# Mutating a nanobody against a Bacteroidota alpha/beta hydrolase

The target is an alpha/beta hydrolase from Bacteroidota: MKIIQHPSGDDFIAEIIGEGLIIQSEEEAKNLLMTIRFEGSDRLILYQKNITADFFDLSTKLAGNVLQHFSNFRAQLAIVGSFENIVSQSLQDFIYESNKGKRVYFAESLDEALKALS

The starting nanobody, numbered sequentially along its chain, is: QVQLVESGGGLAQAGGSLRLSCAASGRTSDIEASAWFRQPPGKEREFVAAGYWSEGITYYADSVKGRFTISRDNAKNTVYLQMNSLKPEDTAVYYCAARLRPQGGQIVGPTYWGQGTQVTVSS

Predicted starting complex, target first:
Amino acid sequence: MKIIQHPSGDDFIAEIIGEGLIIQSEEEAKNLLMTIRFEGSDRLILYQKNITADFFDLSTKLAGNVLQHFSNFRAQLAIVGSFENIVSQSLQDFIYESNKGKRVYFAESLDEALKALS
Amino acid sequence: QVQLVESGGGLAQAGGSLRLSCAASGRTSDIEASAWFRQPPGKEREFVAAGYWSEGITYYADSVKGRFTISRDNAKNTVYLQMNSLKPEDTAVYYCAARLRPQGGQIVGPTYWGQGTQVTVSS
């Protein structure tokens, strides 16, 4: 796992780069959040390919639980991936509402994610 | 620059206790936050505990909460990790880390790491 720091404001946005699944559980997400916060940032970019599919199945409650931890620490998350052709209505609604707020942003590119977390 | 040396690792029985120490030297007055991380065998390094000393805030990984305590003796420039109710899954190399406050227009201060100390918990 590699962390790329994108200078922004008074700190940086952390882009998480890695092979395979980086986030497979609520505990792994919290561990990553605490690691990045210790290095001085509350703003993370993750790629959809590095997150377990269970996150995107809202019935598992994984997304809600993970995002509650980010909210508790006033941290922001952007997820870069492909979200245009989602069949699940609940996931579409979740993404739509999330992109209006500050907790999580679903982006189609790194540049969009960086802009959203600025 | 800051140098960190961990000590207090070793072999423990399940249910036992160990106390890790992290002695700091160099620009120790500039340390604003300290943490413990661990790397279990065959896994990536993971967060254990952090102390943000100016805010007086501590954080713990869920897997150690209630069992481990991070503390600091500022007079000795030493950070501790008290590990109680040890489990075999606590087996790892434990790393101390310190983040310094930023200086000279830097946005974020540098982070320094110790070399690690092995903790092994047998059943």

All structures and changes in binding described here are predicted by computation, not measured.

## Trial 1: I to R at position 107

This CDR3 mutation scores above the starting design and becomes the current lead. Isoleucine simply rests against target D10 and D11. Arginine keeps the D11 contact, makes a backbone hydrogen bond to D10 and hydrogen bonds to target Q76. A long, polar side chain seems to suit this acidic patch, despite lying against the positive target R43.

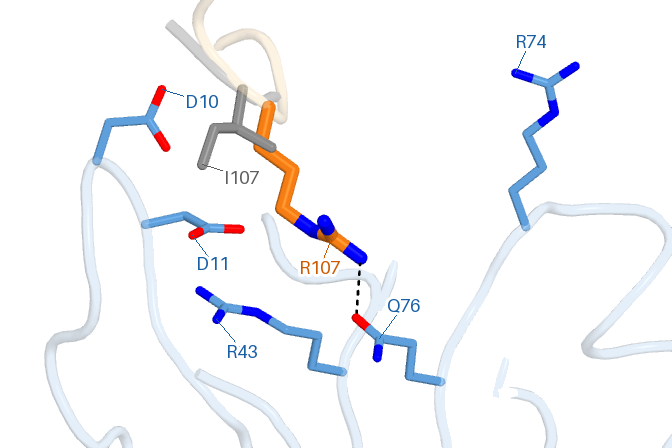
I to R at position 107 near target D10, D11, R43 and Q76, with the old binder laid onto the new pose, the old side chain gray, the new orange and target residues blue. The close-ups each come from a single predicted structure, whose polar contacts are dashed; the description keeps to bonds found in a majority of the models.

## Trial 2: S to F at position 34, Q to S at position 106

The pair scores about level with the current lead and is not kept. Binder position 34 in CDR1 only grazes target F38, even as phenylalanine. In CDR3, the shorter serine gives up most of glutamine's contact with target D10, at no evident net cost.

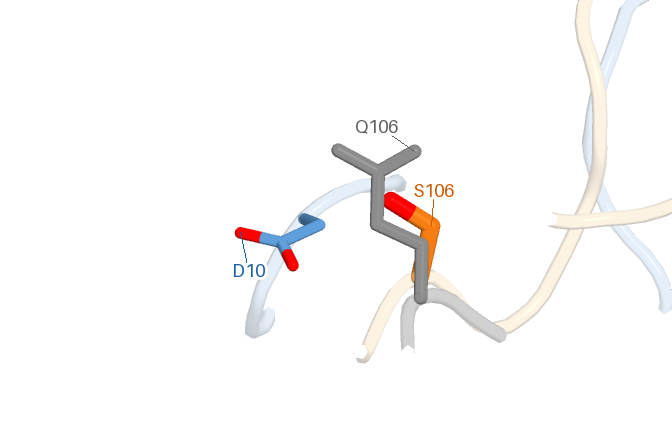
Q to S at position 106, beside target D10.

## Trial 3: S to T at position 34, V to I at position 108

The calculation shows no real preference, so the current lead stays. Threonine remains at the fringe of target F38, while isoleucine extends CDR3 packing from target D11 to G40 and S41. The salt bridge with target D42 passes from binder R99 to R107. Extra contact need not bring an advantage.

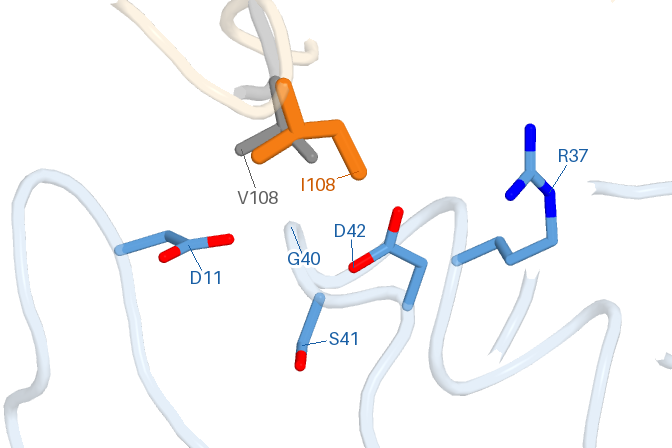
V to I at position 108, near target D11, G40, S41 and D42.

## Trial 4: R to K at position 99, T to A at position 111

These CDR3 mutations come out ahead in the prediction, and both are kept. Each new residue still lies against target F38, but hydrogen bonds to the target backbone at R37 and F38 disappear. Binder R107 takes over the salt bridge to target D42 from position 99 and trades its bond to target Q76 for a backbone hydrogen bond to D11. The smaller side chains may let the loop settle better, though neither is tested alone.

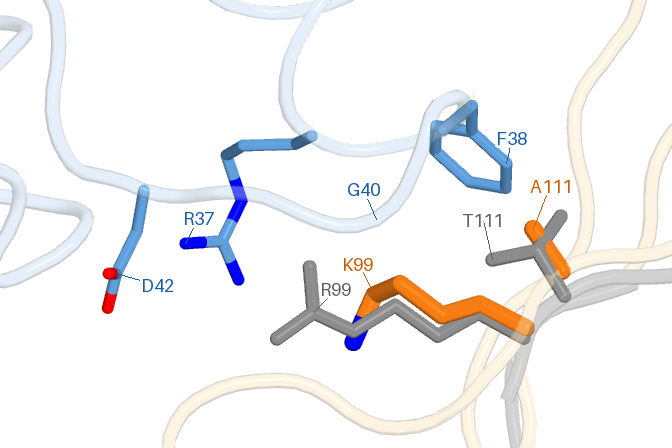
R to K at position 99 and T to A at position 111, with target R37, F38 and D42.

## Trial 5: A to S at position 33, A to M at position 50

The variant outperforms the current lead in silico and replaces it. In CDR1, serine adds a hydrogen bond to target R37, which also gains a salt bridge with binder E32. In CDR2, where alanine hardly reaches target M34, methionine nestles against M34, F38 and F73. The polar bonds, the covering of this hydrophobic patch, or both could account for the gain.

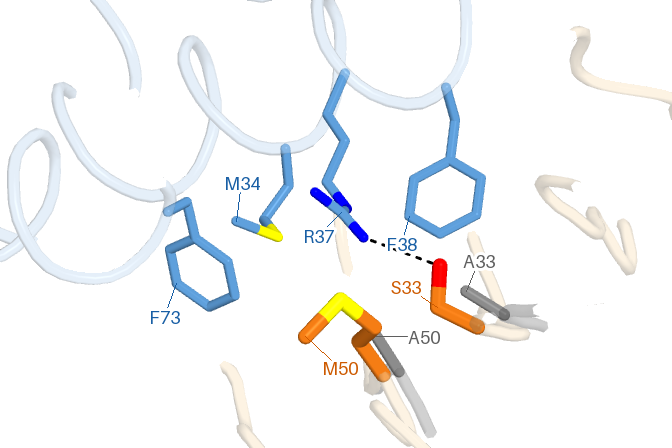
A to S at position 33 and A to M at position 50, with target M34, R37, F38 and F73.

## Trial 6: E to W at position 32, S to F at position 33

This pair scores far below the current lead and is dropped. Phenylalanine reaches target F38 and F73, but the two aromatics forfeit the salt bridge and hydrogen bond to target R37. Salt bridges to target K30 and D42 also vanish, suggesting that the added bulk disturbs the wider fit.

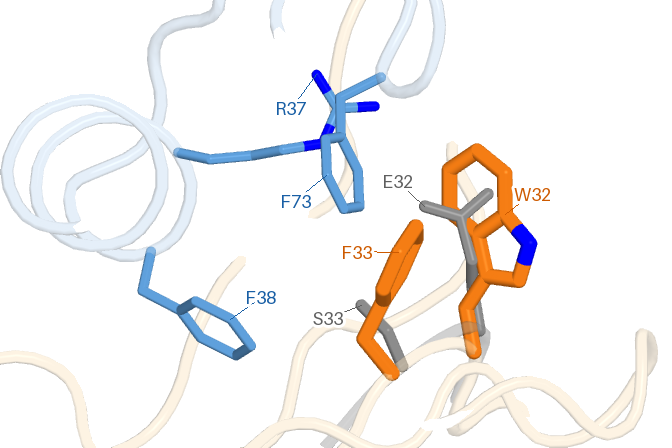
E to W at position 32 and S to F at position 33, with target R37, F38 and F73.

## Trial 7: S to K at position 34, R to T at position 107

The calculation disfavors these mutations, and neither is kept. Binder position 34 again only skims target F38. Threonine, short and neutral, loses arginine's salt bridge to target D42, hydrogen bond to Q76 and packing against D11 and R43. That is the likelier cause, although lysine may contribute.

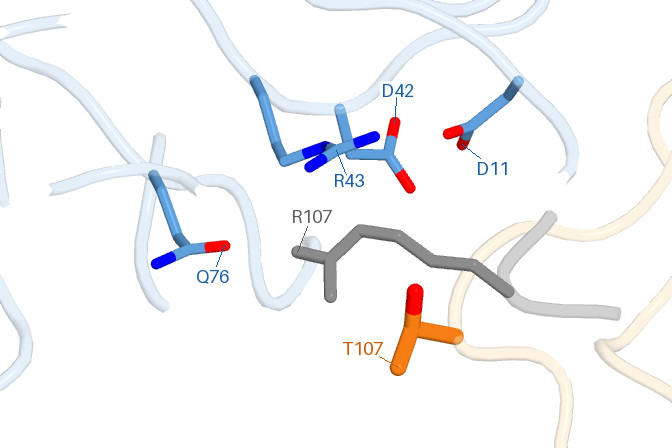
R to T at position 107, near target D11, D42, R43 and Q76.

## Trial 8: S to A at position 33, R to I at position 107

Restoring these starting residues is far inferior by the score, so the current lead stands. Alanine touches target F38 but cannot replace serine's hydrogen bond to R37. Isoleucine finds no stable partner where arginine pairs with target D42. The two polar losses plausibly add up.

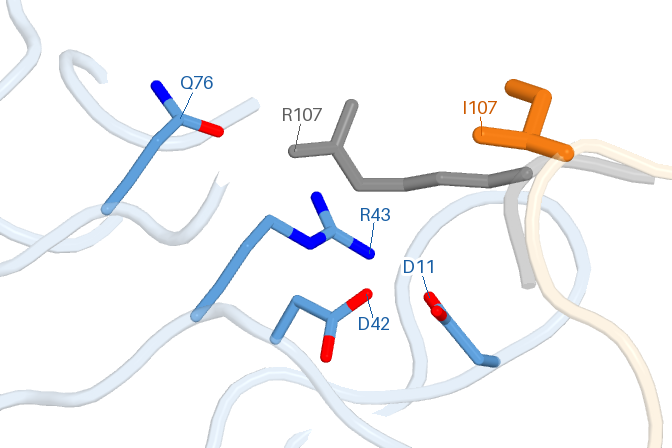
R to I at position 107, near target D11, D42, R43 and Q76.

## Trial 9: E to Y at position 32, Y to K at position 59

The variant comes out far behind in the prediction and is discarded. In the current lead, binder E32 pairs with target R37, while Y59 in CDR2 lies across target K30, M34, H69 and F73 and hydrogen bonds to H69. The variant cannot be placed reliably on the target, so its contacts are unknown, and the loss of these anchors is only a plausible explanation.

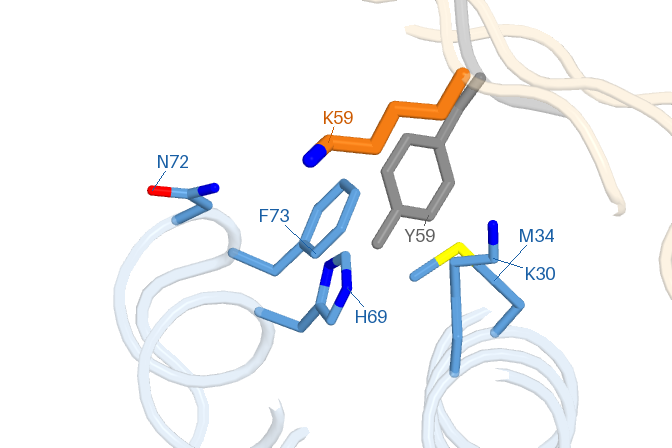
Y to K at position 59, with target K30, M34, H69 and F73.

## Trial 10: Y to V at position 52, V to H at position 108

Together these underperform in silico and are set aside. Histidine hydrogen bonds to target D42 but lacks the original valine's contact with D11. In CDR2, shrinking position 52 removes packing against target F73, and binder Y59 loses part of its hold. These losses may outweigh the new bond.

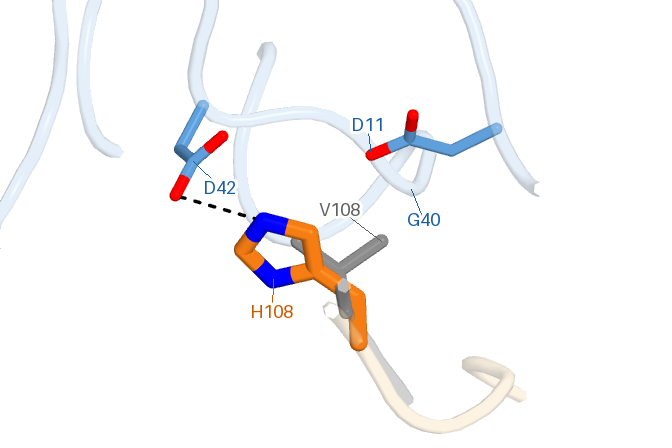
V to H at position 108, near target D11, G40 and D42.

## Trial 11: A to Y at position 35, V to I at position 108

The pair is strongly disfavored by the calculation and is not retained. Position 108 shifts from target D11 and D42 to G40 and S41. Tyrosine meets target F38 as alanine does, but binder M50 loses its contact with that ring. Since the same isoleucine appears tolerated in trial 3, crowding by tyrosine is the more probable cause.

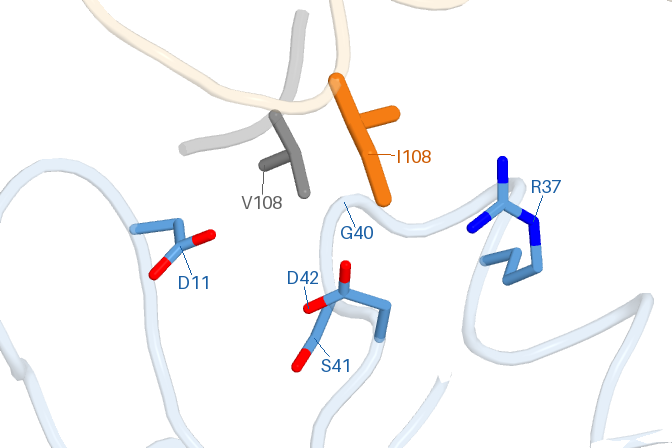
V to I at position 108, with target D11, G40, S41 and D42.

## Trial 12: M to F at position 50, R to N at position 107

This combination scores below the current lead, which stays. Phenylalanine covers target M34, F38 and F73 just as methionine does, whereas asparagine keeps none of arginine's steady contacts. Binder Y59 also slips from target K30 and M34, so either the missing charge or the stiffer ring could be responsible.

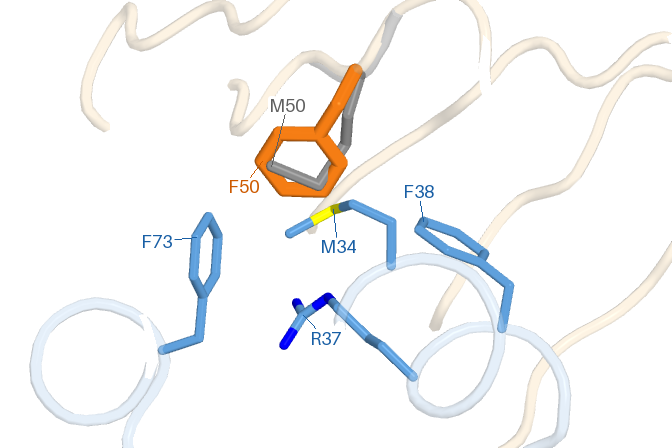
M to F at position 50, near target M34, F38 and F73.

## Trial 13: S to V at position 34, Y to W at position 59

The result is inferior by the score and is dropped. Valine, like serine, scarcely meets target F38. Tryptophan retains tyrosine's packing partners but loses the hydrogen bond to target H69, which suggests that the hydroxyl matters as well as the ring.

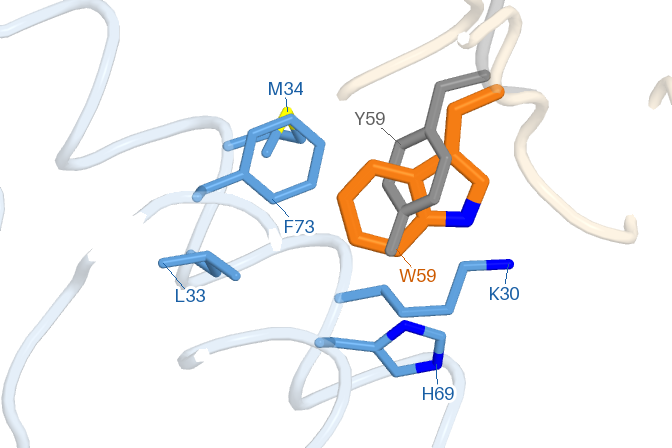
Y to W at position 59, with target K30, M34, H69 and F73.

## Trial 14: M to A at position 50, V to I at position 108

The prediction puts this variant behind, leaving the current lead in place. Isoleucine adds contact with target G40 and S41, but alanine is too short to cover target M34, F38 and F73. Binder framework residues F37 and F47 lose contacts too. Given trial 3, the missing methionine probably matters more.

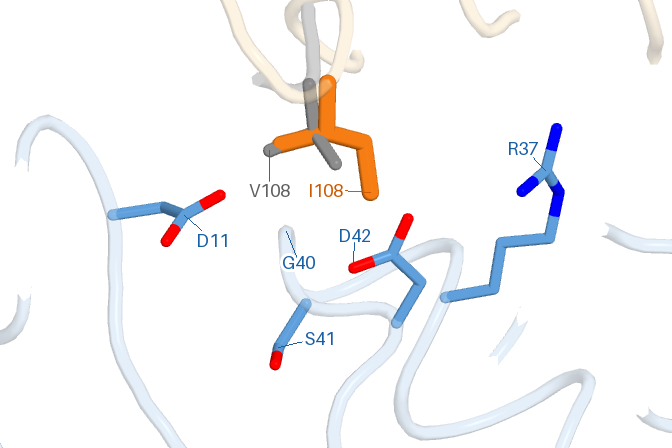
V to I at position 108, beside target D11, G40, S41 and D42.

## Trial 15: S to T at position 33

This single mutation underperforms in silico and is not kept. Threonine also has a hydroxyl, yet it loses serine's hydrogen bond to target R37 and only brushes F38. Its extra methyl group may prevent the orientation that bond requires.

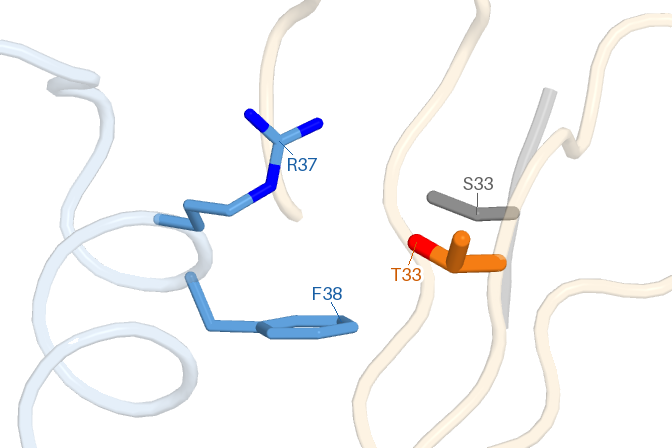
S to T at position 33, near target R37 and F38.

## Trial 16: E to R at position 55, T to P at position 58

These CDR2 mutations are favored by the calculation and join the current lead. Neither position steadily touches the target before or after. Elsewhere, binder G105 and R107 gain backbone hydrogen bonds to target D10 and D11, while binder E32 and S33 release target R37 and binder M50 leaves target M34. The contacts do not clearly explain the gain; loop stiffening by proline or the change in charge might contribute.

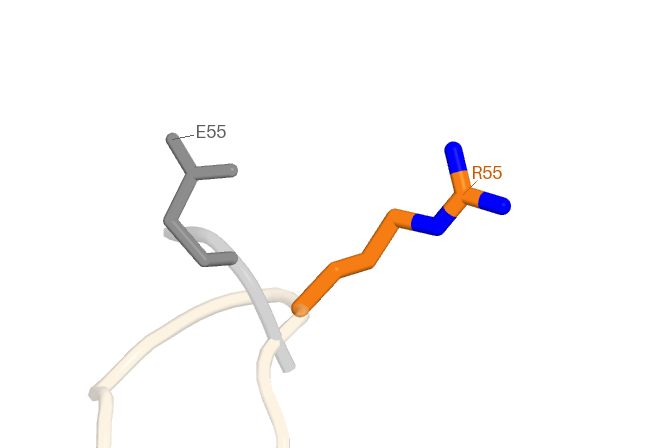
E to R at position 55, with the old binder laid onto the new pose and no target residue near enough to draw.

## Trial 17: R to K at position 107, V to Y at position 108

The pair scores far below the current lead and is discarded. Lysine keeps the salt bridge to target D42 but loses arginine's packing and its backbone hydrogen bond to D11. Tyrosine hydrogen bonds to D42 and trades valine's contact with target S41 for D11, while framework bonds to target E39 and N31 disappear. Charge alone may be insufficient at position 107, or the bulky neighbor may unseat the binder.

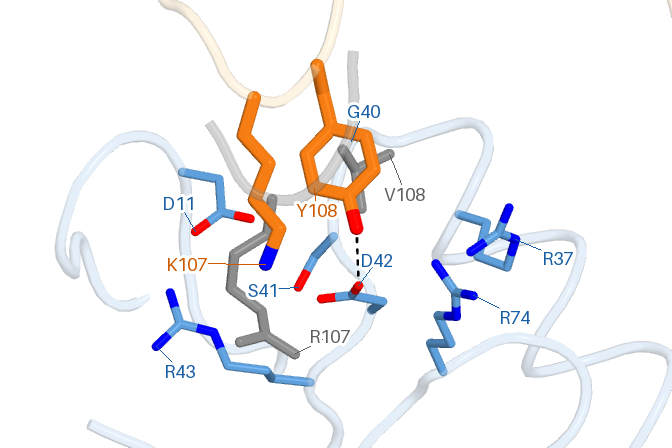
R to K at position 107 and V to Y at position 108, with target D11, G40, S41, D42 and R43.

## The final design and what the target wants

The best design carries the mutations of trials 1, 4, 5 and 16 and scores far above the start, with a confidently predicted interface: QVQLVESGGGLAQAGGSLRLSCAASGRTSDIESSAWFRQPPGKEREFVAMGYWSRGIPYYADSVKGRFTISRDNAKNTVYLQMNSLKPEDTAVYYCAAKLRPQGGQRVGPAYWGQGTQVTVSS

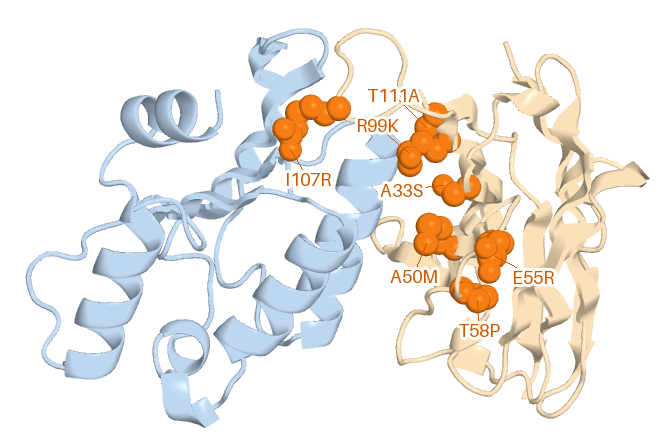
The whole final complex, with the target pale blue, the binder pale orange and side chains that differ from the start as orange spheres.

The predictions favor a binder that surrounds target F38, here with A35, F37, M50, A97, K99, A111 and W113. They favor a small residue at binder position 35, methionine at 50, and tyrosine at 59 to span target K30, M34 and F73 while bonding to H69. In the framework, F47 lies against target N31 and M34, and R45 and D62 form salt bridges with target E39 and K30.

At the acidic patch around target D11 and D42, the preferred residue is arginine at binder position 107. Every variant replacing it falls behind, though each carries a second mutation. Valine suffices at 108, and serine is preferred to threonine at 33, even though its hydrogen bond is absent from the final model. Binder K99 with A111, and R55 with P58, are supported only as pairs.

The calculations argue against bulky aromatics at binder positions 32, 33 and 35, and show no benefit from the larger residues tried at 34 or 108. They favor added contact chiefly when the existing anchors survive it.